# Changing a minibinder against Lactococcus IF-2

The target is translation initiation factor 2 (IF-2 GTPase) from Lactococcus, possibly a single domain of it.

Target sequence: MINEIRSFSAEKNKIKLNISLFIIGKDVLLILSGGTHPHIGSLTFLTETENIKNHNFPSHDGRRHKDGELSDRIAQKIQNSLEGSCVITSGVHFDGISWEEIQTCFDLSDALGDQINYFLKNYNYQTSDPKYQKLKRP

Starting binder: QKEEKEERREEGIERVKEKAKELGLENAEVELKKENGRYVIRLKFENVSYSQDAEDFDDDDDVEEMVLIVLKLAKR

Computed backbone of the complex, before any changes:
Amino acid sequence: MINEIRSFSAEKNKIKLNISLFIIGKDVLLILSGGTHPHIGSLTFLTETENIKNHNFPSHDGRRHKDGELSDRIAQKIQNSLEGSCVITSGVHFDGISWEEIQTCFDLSDALGDQINYFLKNYNYQTSDPKYQKLKRP
Amino acid sequence: QKEEKEERREEGIERVKEKAKELGLENAEVELKKENGRYVIRLKFENVSYSQDAEDFDDDDDVEEMVLIVLKLAKR
């Protein structure tokens, strides 16, 4: 059962990144996307205490992929606010991206990570219900 | 209930506009759009914008955080 579905988007200089957030019990799934050619280029795994791990999938067109670096930045921002496991998938592709545009992607990832961290820090997980349920009726 | 949610979204828009002016984002634009069955609020200032679900603005800290994201992005 998916407890929450949220969306976050940020744009600067016509570069736009999007994140869909899913809460599954106490676990979190993030889907980072941007640019053209929808895909999944990398997977990032973390919990509050374990080292962040990344897996990069093979590219079909031989282009550079910054997917793992963007999701790694987000993971670092949110790690301390996790109560369960977290998976981040990333599929970001911009044809002919410049160095300045790559830096913009980093800025956008940091901003999105900050906001998701804020959301998670303030999120009330329903699995913390009181022991005496008859005193609290839904 | 639908009327109460619509009022909360309209109040959210106005609170974002007011906070943006307070923090120096003059002439910022705020939009409300319905995407995939949910309302999304977008704050736009110059070459920067940020959007999130509009129904999660419970207090002024939520509004301020949204504006601060845009302010941070615009400073670069």
């Amino acid at each position: 059962m998916i407890n929450e579905i949220r969306s976050f988007s940020a744009e600067k200089n016509k570069i736009k990144l999007n994140i869909s957030l899913f809460i599954i019990g106490k676990d979190v799934l993030l889907i980072l996307s941007g640019g053209t050619h929808p895909h999944i280029g990398s997977l990032t795994f973390l919990t509050e205490t374990e080292n962040i791990k990344n897996h990069n999938f093979p590219s079909h067109d031989g282009r550079r992929h910054k997917d793992g670096e963007l999701s790694d930045r987000i993971a670092q921002k949110i790690q301390n606010s996790l109560e369960g496991s977290c998976v981040i998938t990333s599929g970001v592709h911009f044809d002919g991206i410049s160095w300045e545009e790559i830096q913009t992607c980093f800025d956008l990832s940091d901003a999105l990570g900050d906001q998701i961290n804020y959301f998670l820090k303030n999120y009330n997980y329903q699995t913390s219900d009181p022991k005496y349920q008859k005193l609290k009726r839904p | 209930q639908k009327e109460e949610k619509e009022e909360r979204r309209e109040e959210g828009i106005e609170r974002v506009k007011e906070k943006a002016k307070e923090l120096g984002l003059e002439n910022a634009e705020v939009e409300l759009k319905k995407e995939n069955g949910r309302y999304v609020i977008r704050l736009k200032f110059e070459n920067v914008s940020y959007s999130q679900d509009a129904e999660d603005f419970d207090d002024d800290d939520d509004v301020e955080e949204m504006v601060l994201i845009v302010l941070k992005l615009a400073k670069r």

All structures and effects on binding described here were predicted by computation, not measured.

## Round 1: Ser49 to Arg, Ser51 to Asp

Changing Ser49 to Arg and Ser51 to Asp in the binder's third strand was predicted to weaken binding greatly. Both positions kept their backbone hydrogen bonds to the target's strand, at Glu11 and Ser9 respectively. Arg49 added a salt bridge to target Glu11 but approached the positive Lys16, and binder Asp53 lost its bond to the backbone of target Ser7. Repulsion and looser pairing may have outweighed the gain.

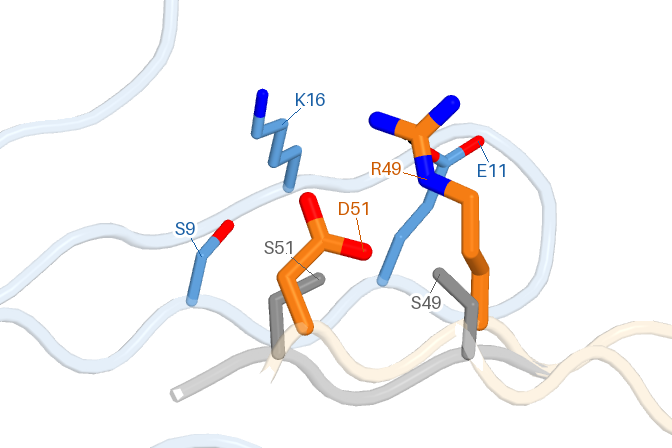
Ser49 to Arg and Ser51 to Asp near target Ser9, Glu11 and Lys16, with old side chains gray, new ones orange and target residues blue. Each close-up shows one of several predicted models, with close polar atoms joined by dashes; the text goes by what most predictions agree on, which may be fewer bonds.

## Round 2: Tyr50 to Arg, Glu65 to Asp, Arg76 to Lys

With Tyr50 to Arg, Glu65 to Asp and Arg76 to Lys, the binder came out far behind in the prediction. No reliable complex emerged, leaving the cause uncertain. Tyr50, on the third strand, had rested against Gln115 of the target's helix, where a charged side chain may fit poorly.

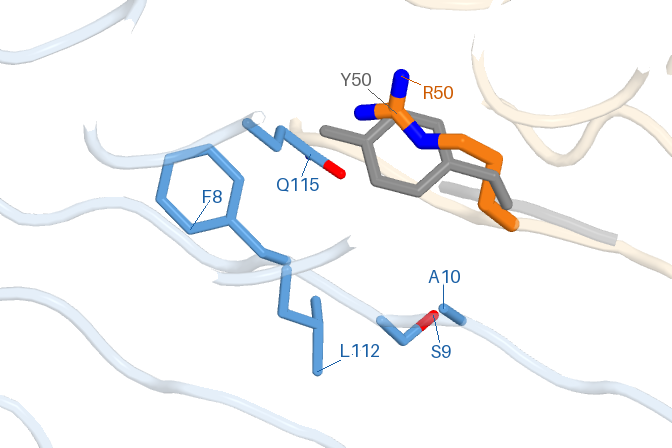
Tyr50 to Arg beside target Phe8, Ser9, Ala10, Leu112 and Gln115.

## Round 3: Asn47 to Gln, Tyr50 to Leu, Glu65 to Arg

Asn47 to Gln, Tyr50 to Leu and Glu65 to Arg left predicted binding about level. Leu50 lay against target Ala10 and Gln115, suggesting that a nonpolar side chain could replace the ring. In a binder loop, Gln47 kept only the backbone pairing with target Asn13. On the second helix, Arg65 touched target Tyr118 as Glu had, despite the reversed charge.

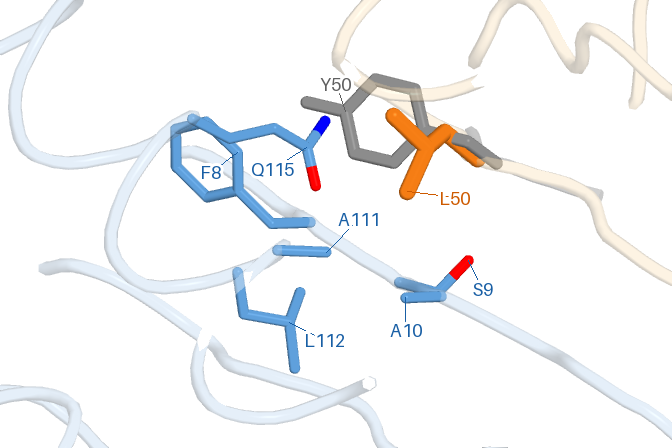
Tyr50 to Leu among target Phe8, Ser9, Ala10, Ala111, Leu112 and Gln115.

## Round 4: Val40 to Gln, Glu65 to Phe

The score hardly moved for Val40 to Gln with Glu65 to Phe. Position 40, in the second strand, only grazed target Ser7 either way. Phe65 extended its contact beyond target Tyr118 to Asp114 and Gln115, but binder Gln52 lost its hydrogen bond to Gln115.

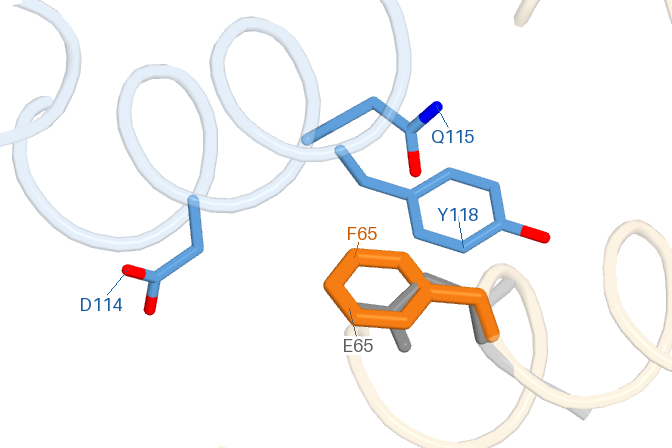
Glu65 to Phe near target Asp114, Gln115 and Tyr118.

## Round 5: Arg42 to His, Asp59 to Gly, Ile69 to Arg

The combination of Arg42 to His, Asp59 to Gly and Ile69 to Arg was inferior by the score. Positions 42 and 59 had little or no target contact. Ile69, on the second helix, had nestled against target Ala111 and Gln115; Arg69 still touched Ala111, formed a salt bridge with Asp114 and hydrogen-bonded to Gln115. These polar links may have been poor compensation for a compact hydrophobic side chain.

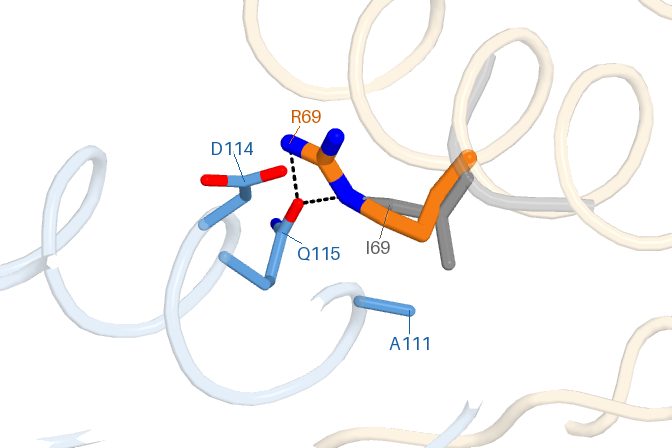
Ile69 to Arg near target Ala111, Asp114 and Gln115.

## Round 6: Asp59 to Glu, Asp61 to Asn, Leu73 to Phe

Together, Asp59 to Glu, Asp61 to Asn and Leu73 to Phe were predicted to destabilize the complex severely. Phe73 kept leucine's contacts with target Asp107, Leu108 and Ala111, and Asn61 gained a hydrogen bond to target Tyr118. However, binder Asp62 lost its bonds to Tyr118, and Ile69 left target Ala111. The larger ring may have displaced the binder's second helix.

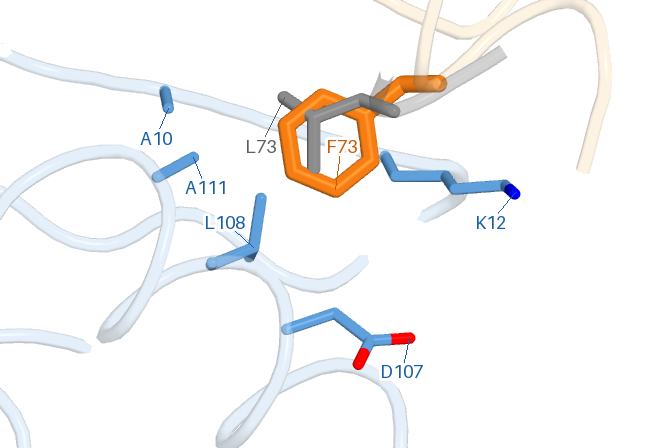
Leu73 to Phe among target Ala10, Lys12, Asp107, Leu108 and Ala111.

## Round 7: Tyr50 to Gln, Glu65 to Ser

A variant carrying Tyr50 to Gln and Glu65 to Ser was predicted to bind much worse. The new residues still touched target Gln115 and Tyr118 respectively, although binder Asp62 lost a hydrogen bond to Tyr118. Since position 65 had tolerated very different side chains, the loss of nonpolar bulk at 50 was the likelier cause.

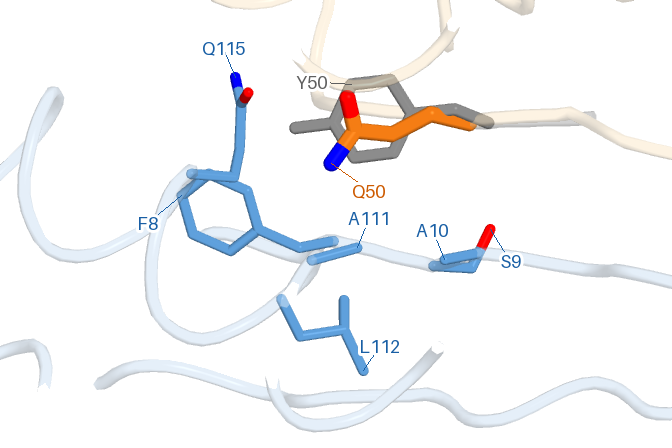
Tyr50 to Gln among target Phe8, Ser9, Ala10, Ala111, Leu112 and Gln115.

## Round 8: Val40 to Gly, Tyr50 to Glu, Ser51 to Asp

Val40 to Gly, Tyr50 to Glu and Ser51 to Asp put the design far behind, with no dependable predicted arrangement. Glycine tends to destabilize strands, and the adjacent acids may have been costly to bury against the target.

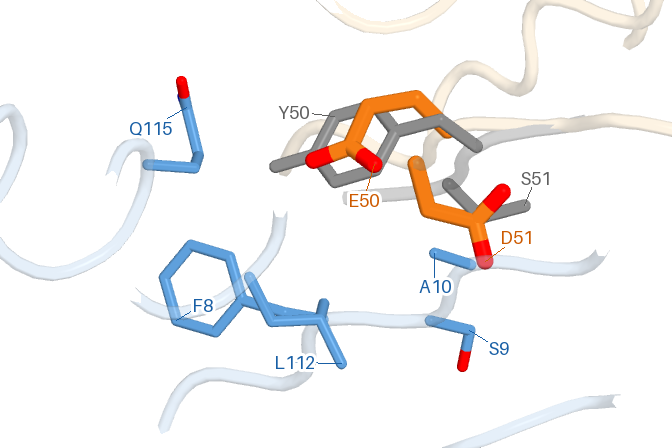
Tyr50 to Glu and Ser51 to Asp, laid onto the earlier design's pose, near target Phe8, Ser9, Ala10, Leu112 and Gln115.

## Round 9: Arg38 to Gln, Ser49 to Asn, Asp61 to Ile

Changing Arg38 to Gln, Ser49 to Asn and Asp61 to Ile proved greatly inferior by the score. In the second strand, Gln38 gave up arginine's contact with target Ile5. Ile61 had no steady partner, and binder Asp62 lost its backbone bond to target Tyr118. Asn49 preserved the pairing with target Glu11, though asparagine generally suits strands poorly. The contacts singled out no one cause.

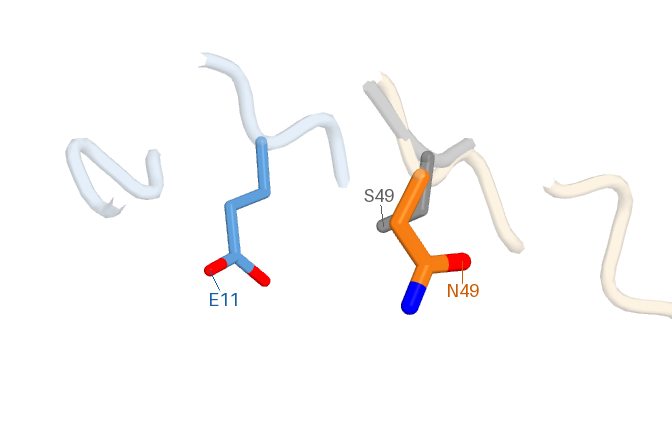
Ser49 to Asn opposite target Glu11.

## Round 10: Ile69 to Glu, Leu73 to Lys

Ile69 to Glu with Leu73 to Lys was predicted to weaken binding drastically, and the binder could not be placed with confidence. Both original side chains had covered target Ala111, with Leu73 also reaching Leu108. Charges probably could not replace that hydrophobic cover.

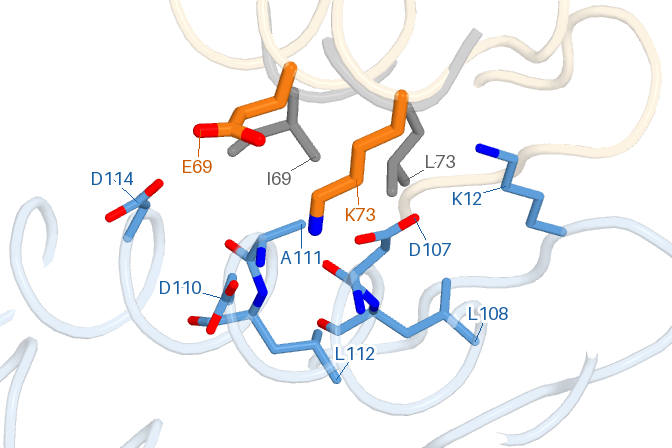
Ile69 to Glu and Leu73 to Lys, laid onto the earlier design's pose, near target Lys12, Asp107, Leu108, Asp110, Ala111, Leu112 and Asp114.

## Round 11: Val48 to Arg, Ser49 to Tyr, Ser51 to Gln

After Val48 to Arg, Ser49 to Tyr and Ser51 to Gln, the design fell far behind in the prediction. No trustworthy complex was available to explain why. Val48 had leaned on target Lys12, which arginine might repel, and the larger neighbors may have hindered strand pairing.

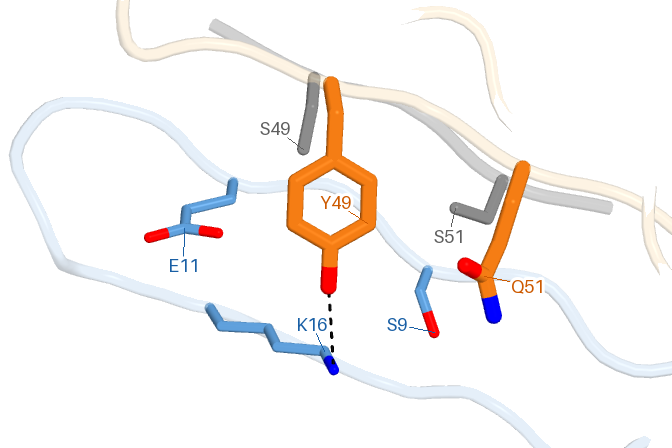
Ser49 to Tyr and Ser51 to Gln near target Ser9, Glu11 and Lys16.

## Round 12: Asp59 to Lys, Asp61 to Glu

Asp59 to Lys and Asp61 to Glu were predicted to strengthen binding, and this variant replaced the starting design as the running best. Asp61, on the second helix, had only brushed target Tyr118; the longer glutamate settled against it. Binder Gln52 also gained packing with target Gln115. Lys59 had no steady target contact, but may have eased repulsion within the binder's acidic loop. Their separate contributions remained unknown.

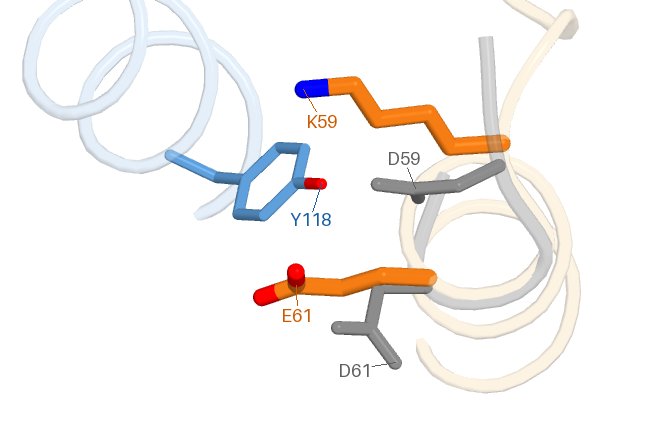
Asp59 to Lys and Asp61 to Glu, shown with target Tyr118.

## Round 13: Glu65 to Leu, Lys72 to Asp

Against the new running best, Glu65 to Leu and Lys72 to Asp made little predicted difference. Leu65 touched target Gln115 as well as Tyr118. Further along the helix, Asp72 lost lysine's salt bridge to target Asp114, while binder Arg76 formed one with target Asp107, perhaps offsetting the loss.

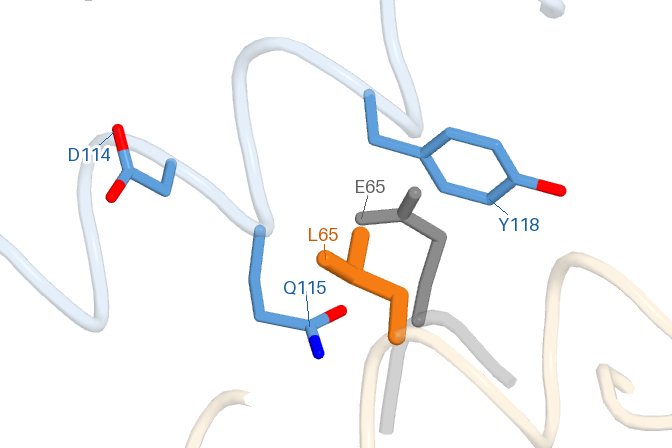
Glu65 to Leu near target Asp114, Gln115 and Tyr118.

## Round 14: Tyr50 to Asn, Ser51 to Tyr, Leu73 to His

With Tyr50 to Asn, Ser51 to Tyr and Leu73 to His, the binder was predicted to bind far worse. The new residues hydrogen-bonded to target Gln115, Glu11 and Asp114, among other contacts. Yet position 50 lost the packing against target Ser9 and Ala10 seen in the running best, and position 73 left Asp107 and Leu108. Polar bonds apparently could not repay the lost fit.

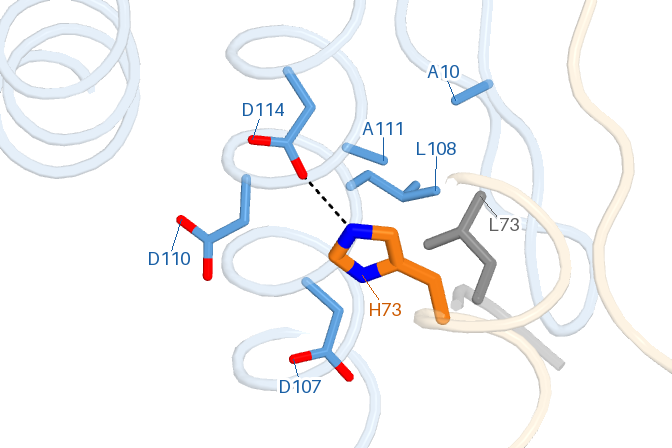
Leu73 to His among target Ala10, Asp107, Leu108, Asp110, Ala111 and Asp114.

## Round 15: Ser49 to Ala, Glu65 to Thr, Arg76 to Ser

The variant with Ser49 to Ala, Glu65 to Thr and Arg76 to Ser came out ahead in the prediction and became the running best. Ala49 kept the backbone pairing with target Glu11, and Thr65 stayed against target Tyr118. At the binder's end, Arg76 had sat near the like charge of target Lys12, whereas Ser76 hydrogen-bonded to it. Trading repulsion for attraction was a plausible explanation, though that change was never tested alone.

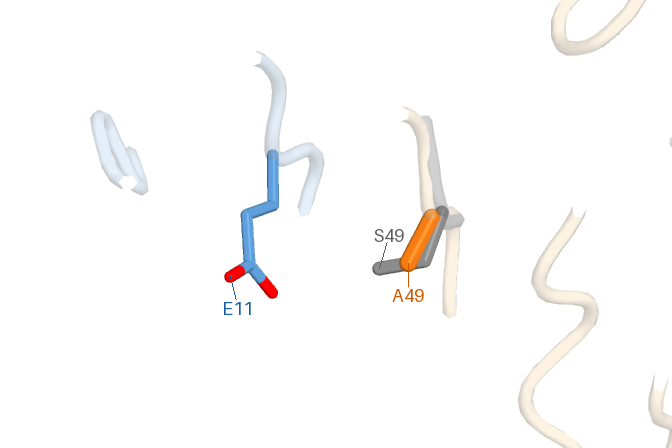
Ser49 to Ala opposite target Glu11.

## Round 16: Tyr50 to Ala, Ser51 to Ala

Tyr50 to Ala and Ser51 to Ala were predicted to destabilize the complex sharply. Ala51 retained the backbone bond to target Ser9, but Ala50 scarcely reached Ser9 and Ala10 and lost Gln115. A methyl group was probably too small to span the space between the target's strand and helix.

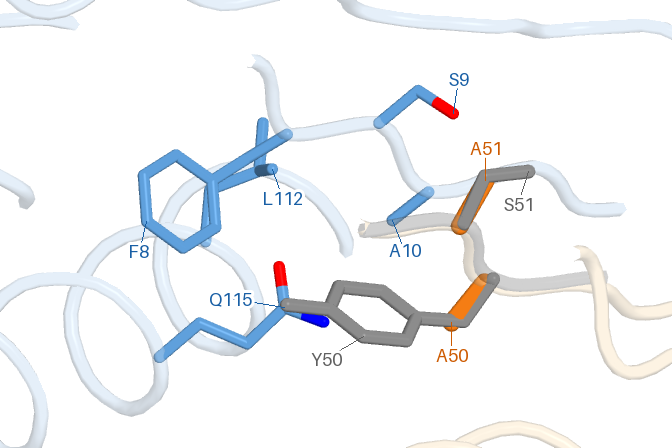
Tyr50 to Ala and Ser51 to Ala near target Phe8, Ser9, Ala10, Leu112 and Gln115.

## Round 17: Arg38 to Gln, Asp53 to Tyr, Ser76 to Thr

Arg38 to Gln, Asp53 to Tyr and Ser76 to Thr scored about even with the running best, which was retained. Gln38 removed a like-charge approach to target Arg6 and hydrogen-bonded to Ser7, but no longer packed against Ile5. Tyr53 lay against target Arg6 and paired with the Ser7 backbone, while Thr76 preserved the bonds to target Lys12.

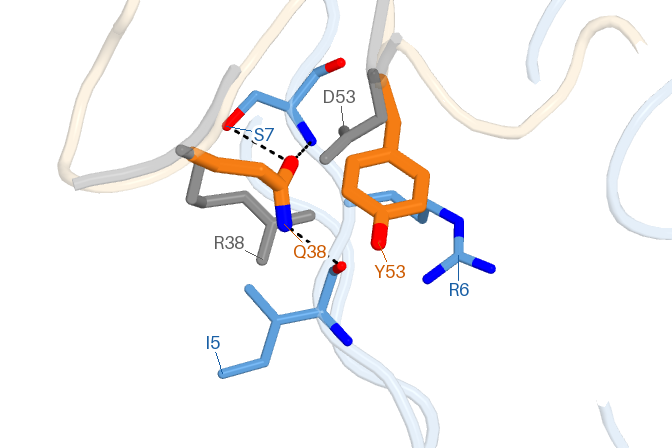
Arg38 to Gln and Asp53 to Tyr near target Ile5, Arg6 and Ser7.

## What the target wants from a binder

The best design came from round 15 and was superior to the start by the score, with a confidently predicted interface. It carried Ser49 to Ala, Asp59 to Lys, Asp61 to Glu, Glu65 to Thr and Arg76 to Ser.

Final binder: QKEEKEERREEGIERVKEKAKELGLENAEVELKKENGRYVIRLKFENVAYSQDAEDFDKDEDVETMVLIVLKLAKS

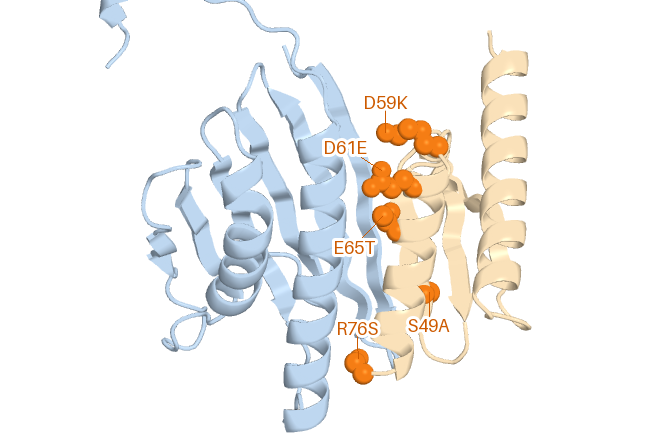
The final complex, with the target pale blue, the binder pale orange and side chains differing from the start as orange spheres.

The predictions favored a binder strand paired with the target's strand from Ser7 to Asn13, and a binder helix laid against the target's helix. Along the strand, they favored a small residue at binder position 49, serine at 51 and a sizeable, largely nonpolar side chain at 50, either Tyr or Leu. On the helix, they favored aliphatic Ile69 and Leu73 over the patch around target Ala111.

Around that core, the preferred design placed binder Glu61 and Asp62 against target Tyr118, and a small hydroxyl side chain at 76 beside target Lys12. Position 65 accepted varied chemistry.

The predictions argued against charged, amide or tiny side chains at 50, bulk at 49 or 51, charges at 69 or 73, and rings at 73. Because changes always came in groups, these preferences are inferences, but new salt bridges and hydrogen bonds repeatedly failed to rescue variants that altered the core.